# Fitting a nanobody to a mycobacterial ketosteroid isomerase-like protein

How does a binder grip a surface where oily side chains lie beside polar groups and exposed backbone? Covering the oily parts is generally favorable, but a polar group that loses its water needs a new hydrogen-bond partner. This site on a ketosteroid isomerase-like protein from Mycobacterium poses that problem to a nanobody.

The target sequence is: MTDSAPNNADRIRTLLQAVDNADNDTIATCTAKDVHFRFGNAPPTKTRSELLAAAGSFRGAIAALRHTILNMWDVDGDTVIATMDVYYRRLDGRELNLPCCNIFRVDNGLVVDYLIYMDVNPVTAA

The starting nanobody is: QVQLAESGGGLVQPGGSLRLSCSASGGYLVMYGLGWYRQAPGKQRELVASISAGRSGTTNYADSVKGRFTISRDNVEKRVYLEMNNLKPEDTAVYYCNAGFLGAEYWGQGTQVTVSS

Modelled complex:
């Protein structure tokens, strides 16, 4: 790097803000074409297209979404661990704040692993 | 977790109509993408129709059923429907209700549809 460039933590902040805002163009620029995405116990996906479809489907089913990052650790030069509170407003008006941990791996400035650890059951409960 | 149960199958003559219903319990249905699949004897299970999550879902249909089948969802009553018109012998299969959330899938037990003279 000859000048300044975003560190991995800044890349993750950008990605999560794009997820909050349903900004699929920015999600695509932050992630590898073959990004491995896994949400909790769900089967993982293996492509950016699948990640974008999952994000779009989720965002269309929720009224509001906001990640508030509490801690961020940049580890081994390629791994970011982030803890956060995630705010949801359901379409029925119910609001939730849920703890969440994400683990990311970054390769050549692109997210190649996107792993979400949380109990999402309150969002999907009747 | 969401649990699914199909109903409305049966025997119908060619050209007839049936309405399949799938009841969902244990979940906030709007969060799920929903679909109907079918499997004829000796064939692989195939997608018939799908509707995305949310209140105003985007629908998708297999080419073989376009214009004859309609998927819809009722998030308040926790049901998904498949209206089947102009039924043909080729539509004979076990029909399955499906719900999906972030890659996780949930299936009903299936309901038999038989189209026969």
């Amino acid at each position: 790097m000859t000048d300044s460039a975003p560190n991995n933590a800044d890349r993750i902040r950008t990605l999560l803000q794009a997820v909050d805002n349903a900004d699929n163009d920015t999600i695509a620029t932050c992630t590898a074409k073959d990004v491995h995405f896994r949400f909790g116990n769900a089967p993982p996906t293996k492509t950016r297209s699948e990640l974008l479809a999952a994000a779009g489907s989720f965002r269309g089913a929720i009224a509001a979404l906001r990640h508030t990052i509490l801690n961020m650790w940049d580890v081994d030069g390629d791994t970011v661990i982030a803890t956060m509170d995630v705010y949801y407003r359901r379409l029925d008006g119910r609001e939730l704040n849920l703890p969440c941990c994400n683990i990311f791996r970054v390769d050549n400035g692109l997210v190649v692993d996107y792993l979400i650890y949380m109990d999402v059951n309150p969002v999907t409960a009747a | 977790q969401v649990q699914l149960a199909e109903s409305g199958g049966g025997l119908v003559q060619p050209g007839g109509s049936l309405r399949l219903s799938c009841s969902a319990s244990g979940g906030y249905l709007v969060m799920y993408g929903l679909g109907w699949y079918r499997q004829a004897p000796g064939k692989q299970r195939e997608l018939v129709a799908s509707i995305s999550a949310g209140r105003s879902g985007t629908t998708n249909y297999a080419d073989s059923v376009k214009g004859r089948f309609t998927i819809s969802r009722d998030n308040v009553e926790k049901r998904v429907y498949l209206e089947m018109n102009n039924l043909k012998p080729e539509d004979t299969a076990v029909y399955y209700c499906n719900a999906g959330f972030l890659g996780a899938e949930y299936w009903g037990q299936g309901t038999q549809v038989t189209v026969s003279s």

All structures and binding effects here are predictions from computer-built interfaces, not measurements. Residues are numbered sequentially along each chain, without an antibody numbering scheme. Each design makes one replacement in the current lead, the best nanobody so far.

## L102Q

I would appreciate your view: does L102Q make the nanobody stick better? No, predicted binding is worse. In the starting design, L102 in the binder's CDR3 loop rests against target F39, A54 and F58. The glutamine variant cannot be placed reliably, so a loss of oily contact in this setting is only a possible explanation.

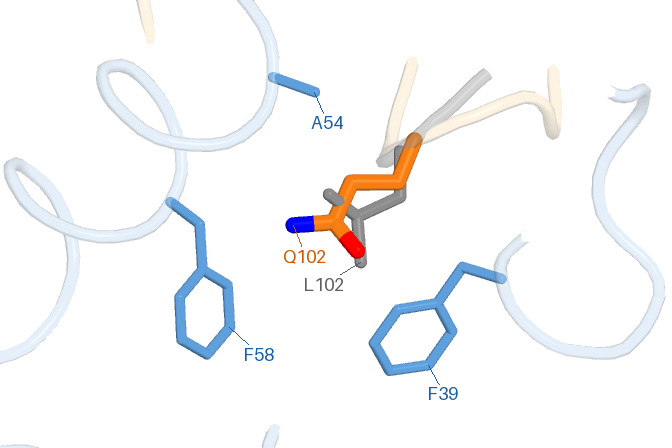
L102Q is laid onto the earlier pose, with the old side chain gray, the new one orange and target F39, A54 and F58 blue. The close-ups each come from a single predicted structure, whose polar contacts are dashed; the text counts only contacts that most of the models share.

## L102V

Is the L102V variant a stronger binder? No, it is predicted to be weaker. Valine keeps leucine's oily character but may be too short to reach target F39, A54 and F58. No dependable pose emerges to test that idea, and the starting design remains the current lead.

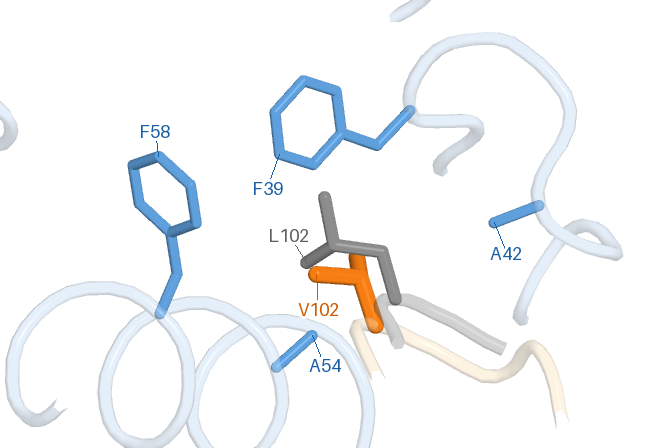
L102V is shown with target F39, A42, A54 and F58.

## V30P

Does V30P compromise binding relative to the current lead? No, it is a predicted improvement and is carried forward. In CDR1, valine only grazes target A61 and L91, whereas proline settles against both. Proline also restricts the backbone, which may favor a useful loop shape. Nearby, binder Y28 leaves target D92 and hydrogen-bonds to the backbone of target A61, while binder M31 loses contact with target I62.

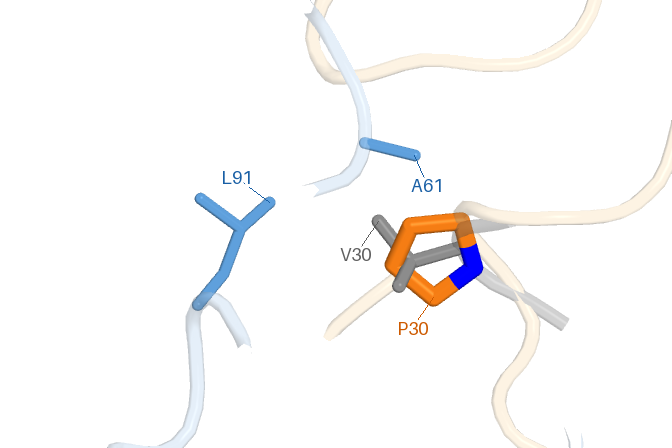
V30P is shown with target A61 and L91.

## G103M

If G103M were the only difference from the current lead, would binding stay the same? No, it is expected to decrease. The CDR3 glycine hardly reaches target P43, while methionine lies against target P43 and T45. However, binder P30 loses its contact with target A61, suggesting that the added bulk disturbs the fit elsewhere.

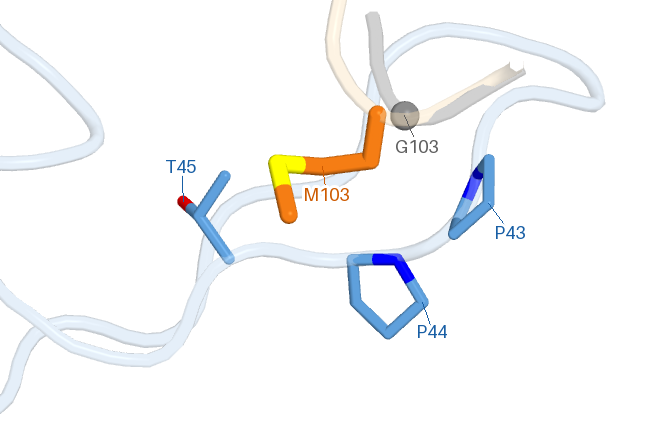
G103M is shown with target P43, P44 and T45, with the old binder laid onto the new pose.

## G26E

Will G26E let the binder engage the target more strongly? No, about as strongly in the model, so glycine stays. This CDR1 position goes from brushing target A126 to forming a backbone-to-backbone hydrogen bond with it. Binder Y28 returns to target D92, and binder M31 to target I62. Yet Y28 gives up its hydrogen bonds to target A61 and L91 and its packing against T124, so gains and losses may cancel.

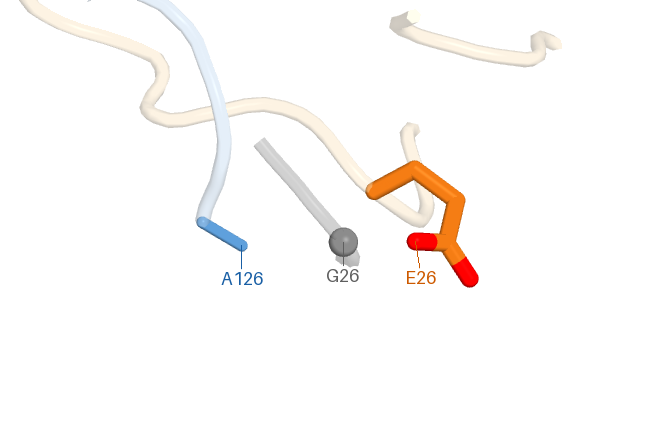
G26E is shown beside target A126.

## Y28M

Would swapping the current lead for the Y28M variant improve our hit? No, it is a large predicted setback. Binder Y28, in CDR1, hydrogen-bonds to the backbones of target A61 and L91, lies against target A61, R90 and T124, and pairs its own backbone with that of T124. Methionine has neither ring nor hydroxyl, which probably matters, although the variant's placement is uncertain.

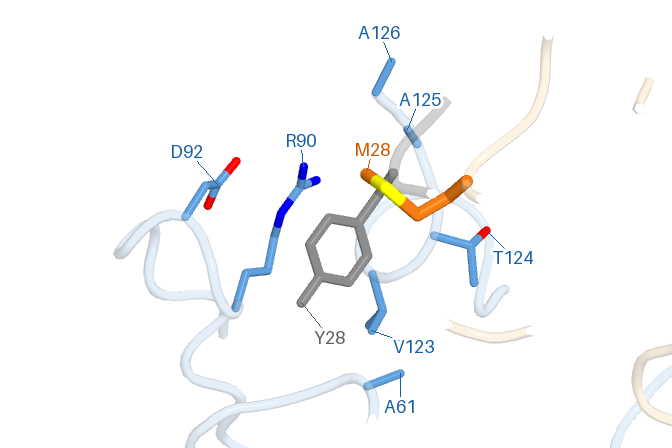
Y28M is shown among target residues including A61, R90, D92 and T124.

## R55V

In your view, does R55V help the nanobody stick? No, predicted binding stays roughly where it was, and arginine is kept. In CDR2, R55 leans on target L91, while valine only skims target G60 and L91. The arginine's packing therefore seems to contribute little in this design.

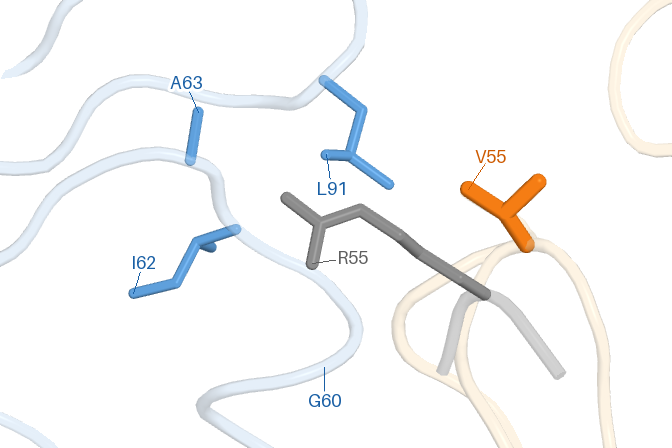
R55V is shown with target G60, I62, A63 and L91.

## Y28E

Is the Y28E variant a tighter binder? No, it is predicted to be far weaker. The tyrosine's packing and its hydrogen bonds to target A61 and L91 give way to an unresolved pose. Although target R90 offers a positive charge nearby, charged glutamate cannot donate a side-chain hydrogen bond or supply a broad ring, which may explain the loss.

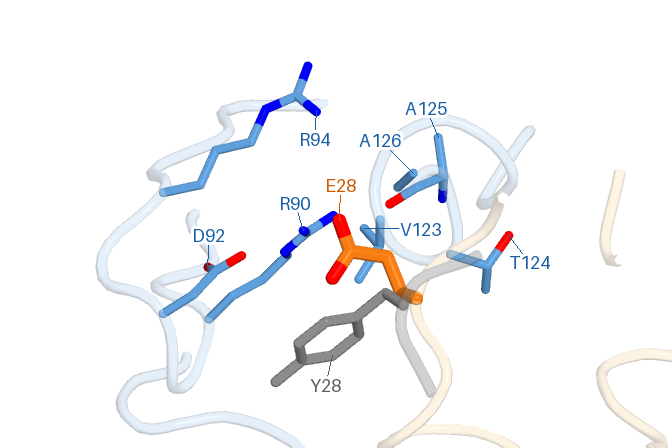
Y28E is laid onto the earlier pose, near target residues including R90, D92, R94 and T124.

## G27I

Does G27I weaken binding compared with the current lead? No, computed binding improves, and G27I joins V30P in the lead. Both glycine and isoleucine at this CDR1 position make only glancing contact with target T124, A125 and A126. The contacts do not explain the gain.

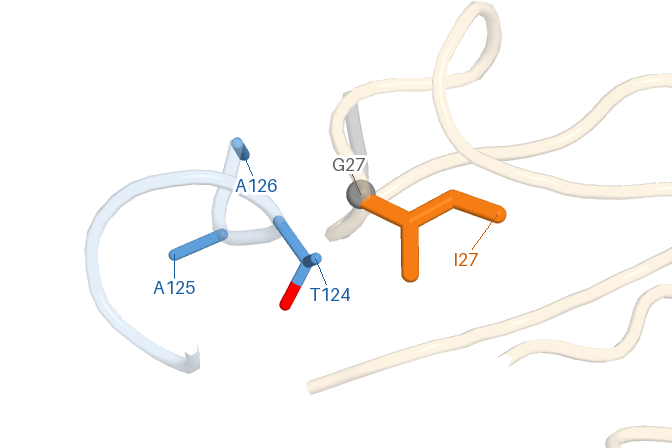
G27I is shown with target T124, A125 and A126.

## G54I

With G54I as the only difference, would binding hold steady? No, it is predicted to fall sharply. The CDR2 glycine sits lightly by target S57, G60 and A61. Isoleucine presses against S57, but neighboring binder R55 loses the backbone-to-backbone hydrogen bond it now makes with target G60. The loop may need glycine's small size or flexibility to approach closely.

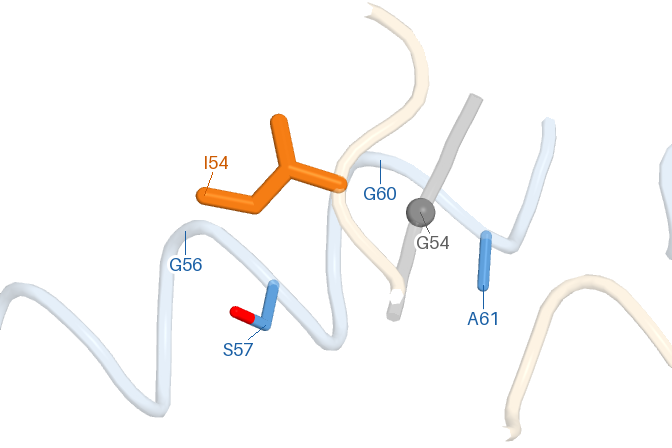
G54I is shown with target G56, S57, G60 and A61.

## Y32L

Will Y32L give the binder a firmer hold? No, the modelled hold is weaker. Binder Y32, in CDR1, rests on target T124, whereas leucine finds no lasting target contact. Binder I27 gains packing against T124, but this apparently does not make up for the missing tyrosine.

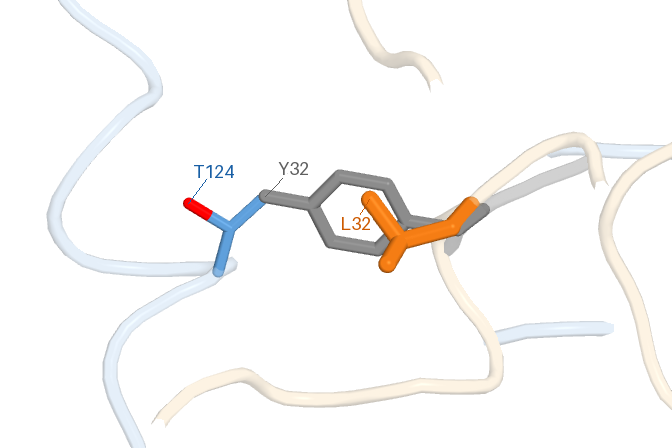
Y32L is shown beside target T124.

## R55E

Would trading the current lead for the R55E variant be an improvement? No, the prediction is a major setback. Binder R55 now contacts target G60 and L91 and hydrogen-bonds to the backbones of target G60 and I62. The glutamate variant has no trustworthy pose. Since valine was tolerated in an earlier lead, negative charge near backbone carbonyls may be more of a problem than losing arginine.

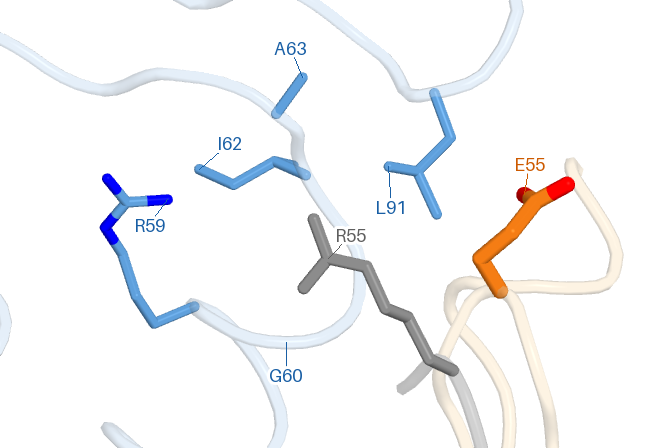
R55E is shown with target R59, G60, I62, A63 and L91.

## Y28F

What do you make of Y28F: does it help the binder stick? No, predicted binding is worse. Phenylalanine keeps the packing against target R90 and T124 and the backbone bond to T124, and adds contact with target L91 and D92. Lacking the hydroxyl, it loses the hydrogen bonds to target A61 and L91.

Elsewhere, binder M31 and F101 gain contact with target V123 and F58, respectively, but binder P30 leaves target A61 and L91, and binder R55 loses its backbone bond to target G60. The loss is milder than with methionine or glutamate, suggesting that both ring and hydroxyl contribute.

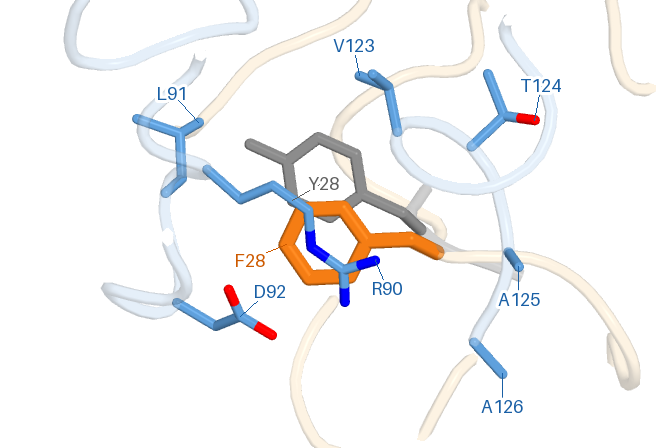
Y28F is shown among target residues including R90, L91, D92 and T124.

## Y32K

Is the Y32K variant a stronger binder? No, it is computed to be much weaker. Tyrosine lies against target T124, while the lysine variant cannot be positioned with confidence. Lysine fares worse than leucine, perhaps because it both removes the ring and brings a charge that is costly to shield from water.

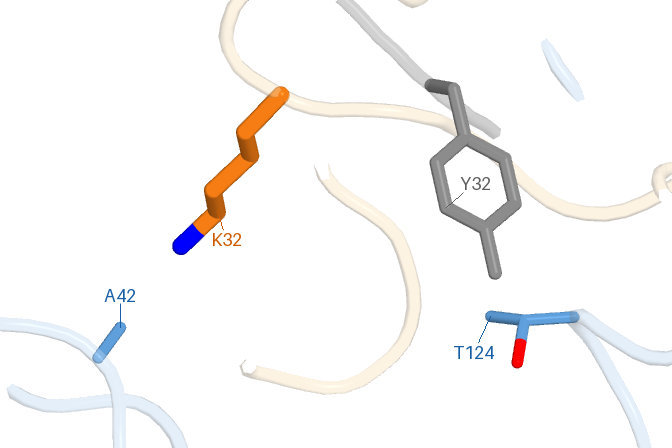
Y32K is laid onto the earlier pose, with target A42 and T124.

## L102Q with V30P and G27I in place

Does L102Q compromise binding relative to the current lead? No, this time predicted binding improves, and the replacement is kept. Leucine here touches target F39 and A42, having lost its starting contacts with A54 and F58. Glutamine hydrogen-bonds to the backbones of target F39 and N41 and nestles against N41 and A42, while binder M31 gains contact with target V123.

The same replacement lowered predicted binding in the starting design. The two CDR1 replacements may have shifted the fit so that an amide can reach backbone partners, though their separate roles are untested.

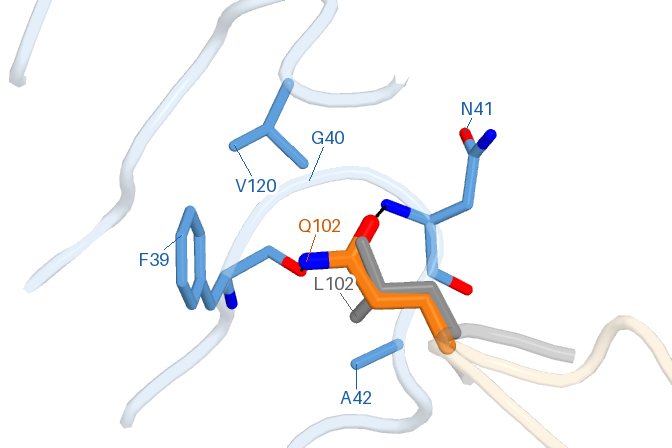
L102Q is shown with target F39, G40, N41, A42 and V120.

## F101I

If F101I were the sole change to the current lead, would binding remain the same? No, it is expected to drop steeply. Binder F101, in CDR3, covers target V120 and T124, and no convincing pose is found with isoleucine. Both side chains are oily, so the ring's reach or flat shape probably matters.

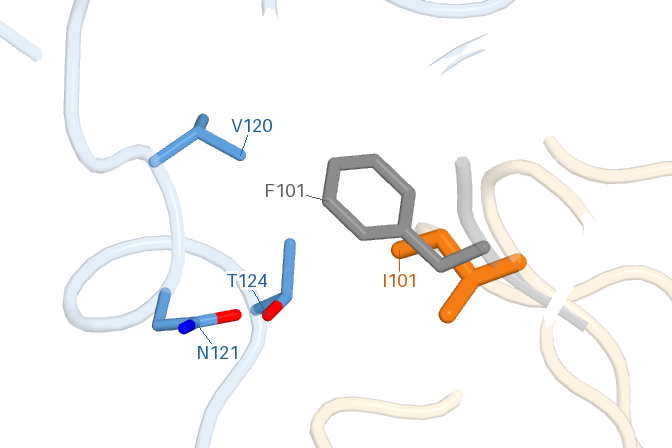
F101I is shown with target V120, N121 and T124.

## G27I, V30P and L102Q together

Which design comes out best? The nanobody carrying G27I, V30P and L102Q is predicted to bind far better than the start, with moderate confidence in its modelled interface.

Its sequence is: QVQLAESGGGLVQPGGSLRLSCSASGIYLPMYGLGWYRQAPGKQRELVASISAGRSGTTNYADSVKGRFTISRDNVEKRVYLEMNNLKPEDTAVYYCNAGFQGAEYWGQGTQVTVSS

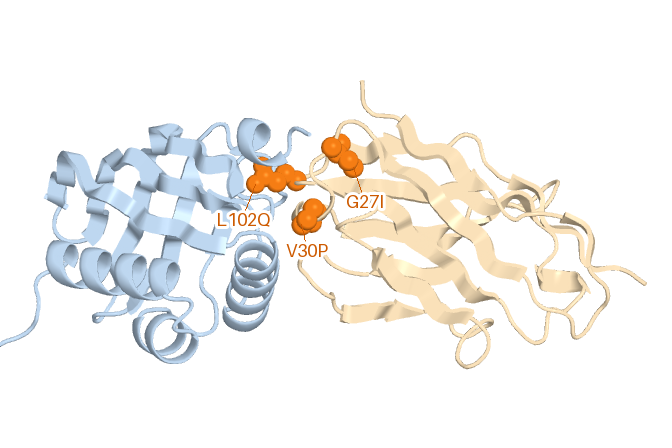
The whole final complex shows the target in pale blue and the binder in pale orange, with the G27I, V30P and L102Q side chains as orange spheres.

What does this target want from a binder? The predictions favor aromatic side chains at binder positions 28, 32 and 101, gathered around target T124. Tyrosine suits position 28, where its hydroxyl can reach target backbone. Binder P30 supplies compact packing against target A61 and L91, and M31, which was never varied, covers a patch including target F58 and V123. Isoleucine is favored at binder position 27 for unclear reasons. With I27 and P30 present, glutamine is preferred at 102, where it bonds to the backbone of target F39 and N41.

The predictions argue against removing the binder's three interface rings, adding bulk at its G54 or G103, and placing glutamate at 28 or 55 or lysine at 32. They favor judging each replacement within the whole interface, because a new contact can cost an existing one, and a side chain that suits one lead may not suit another.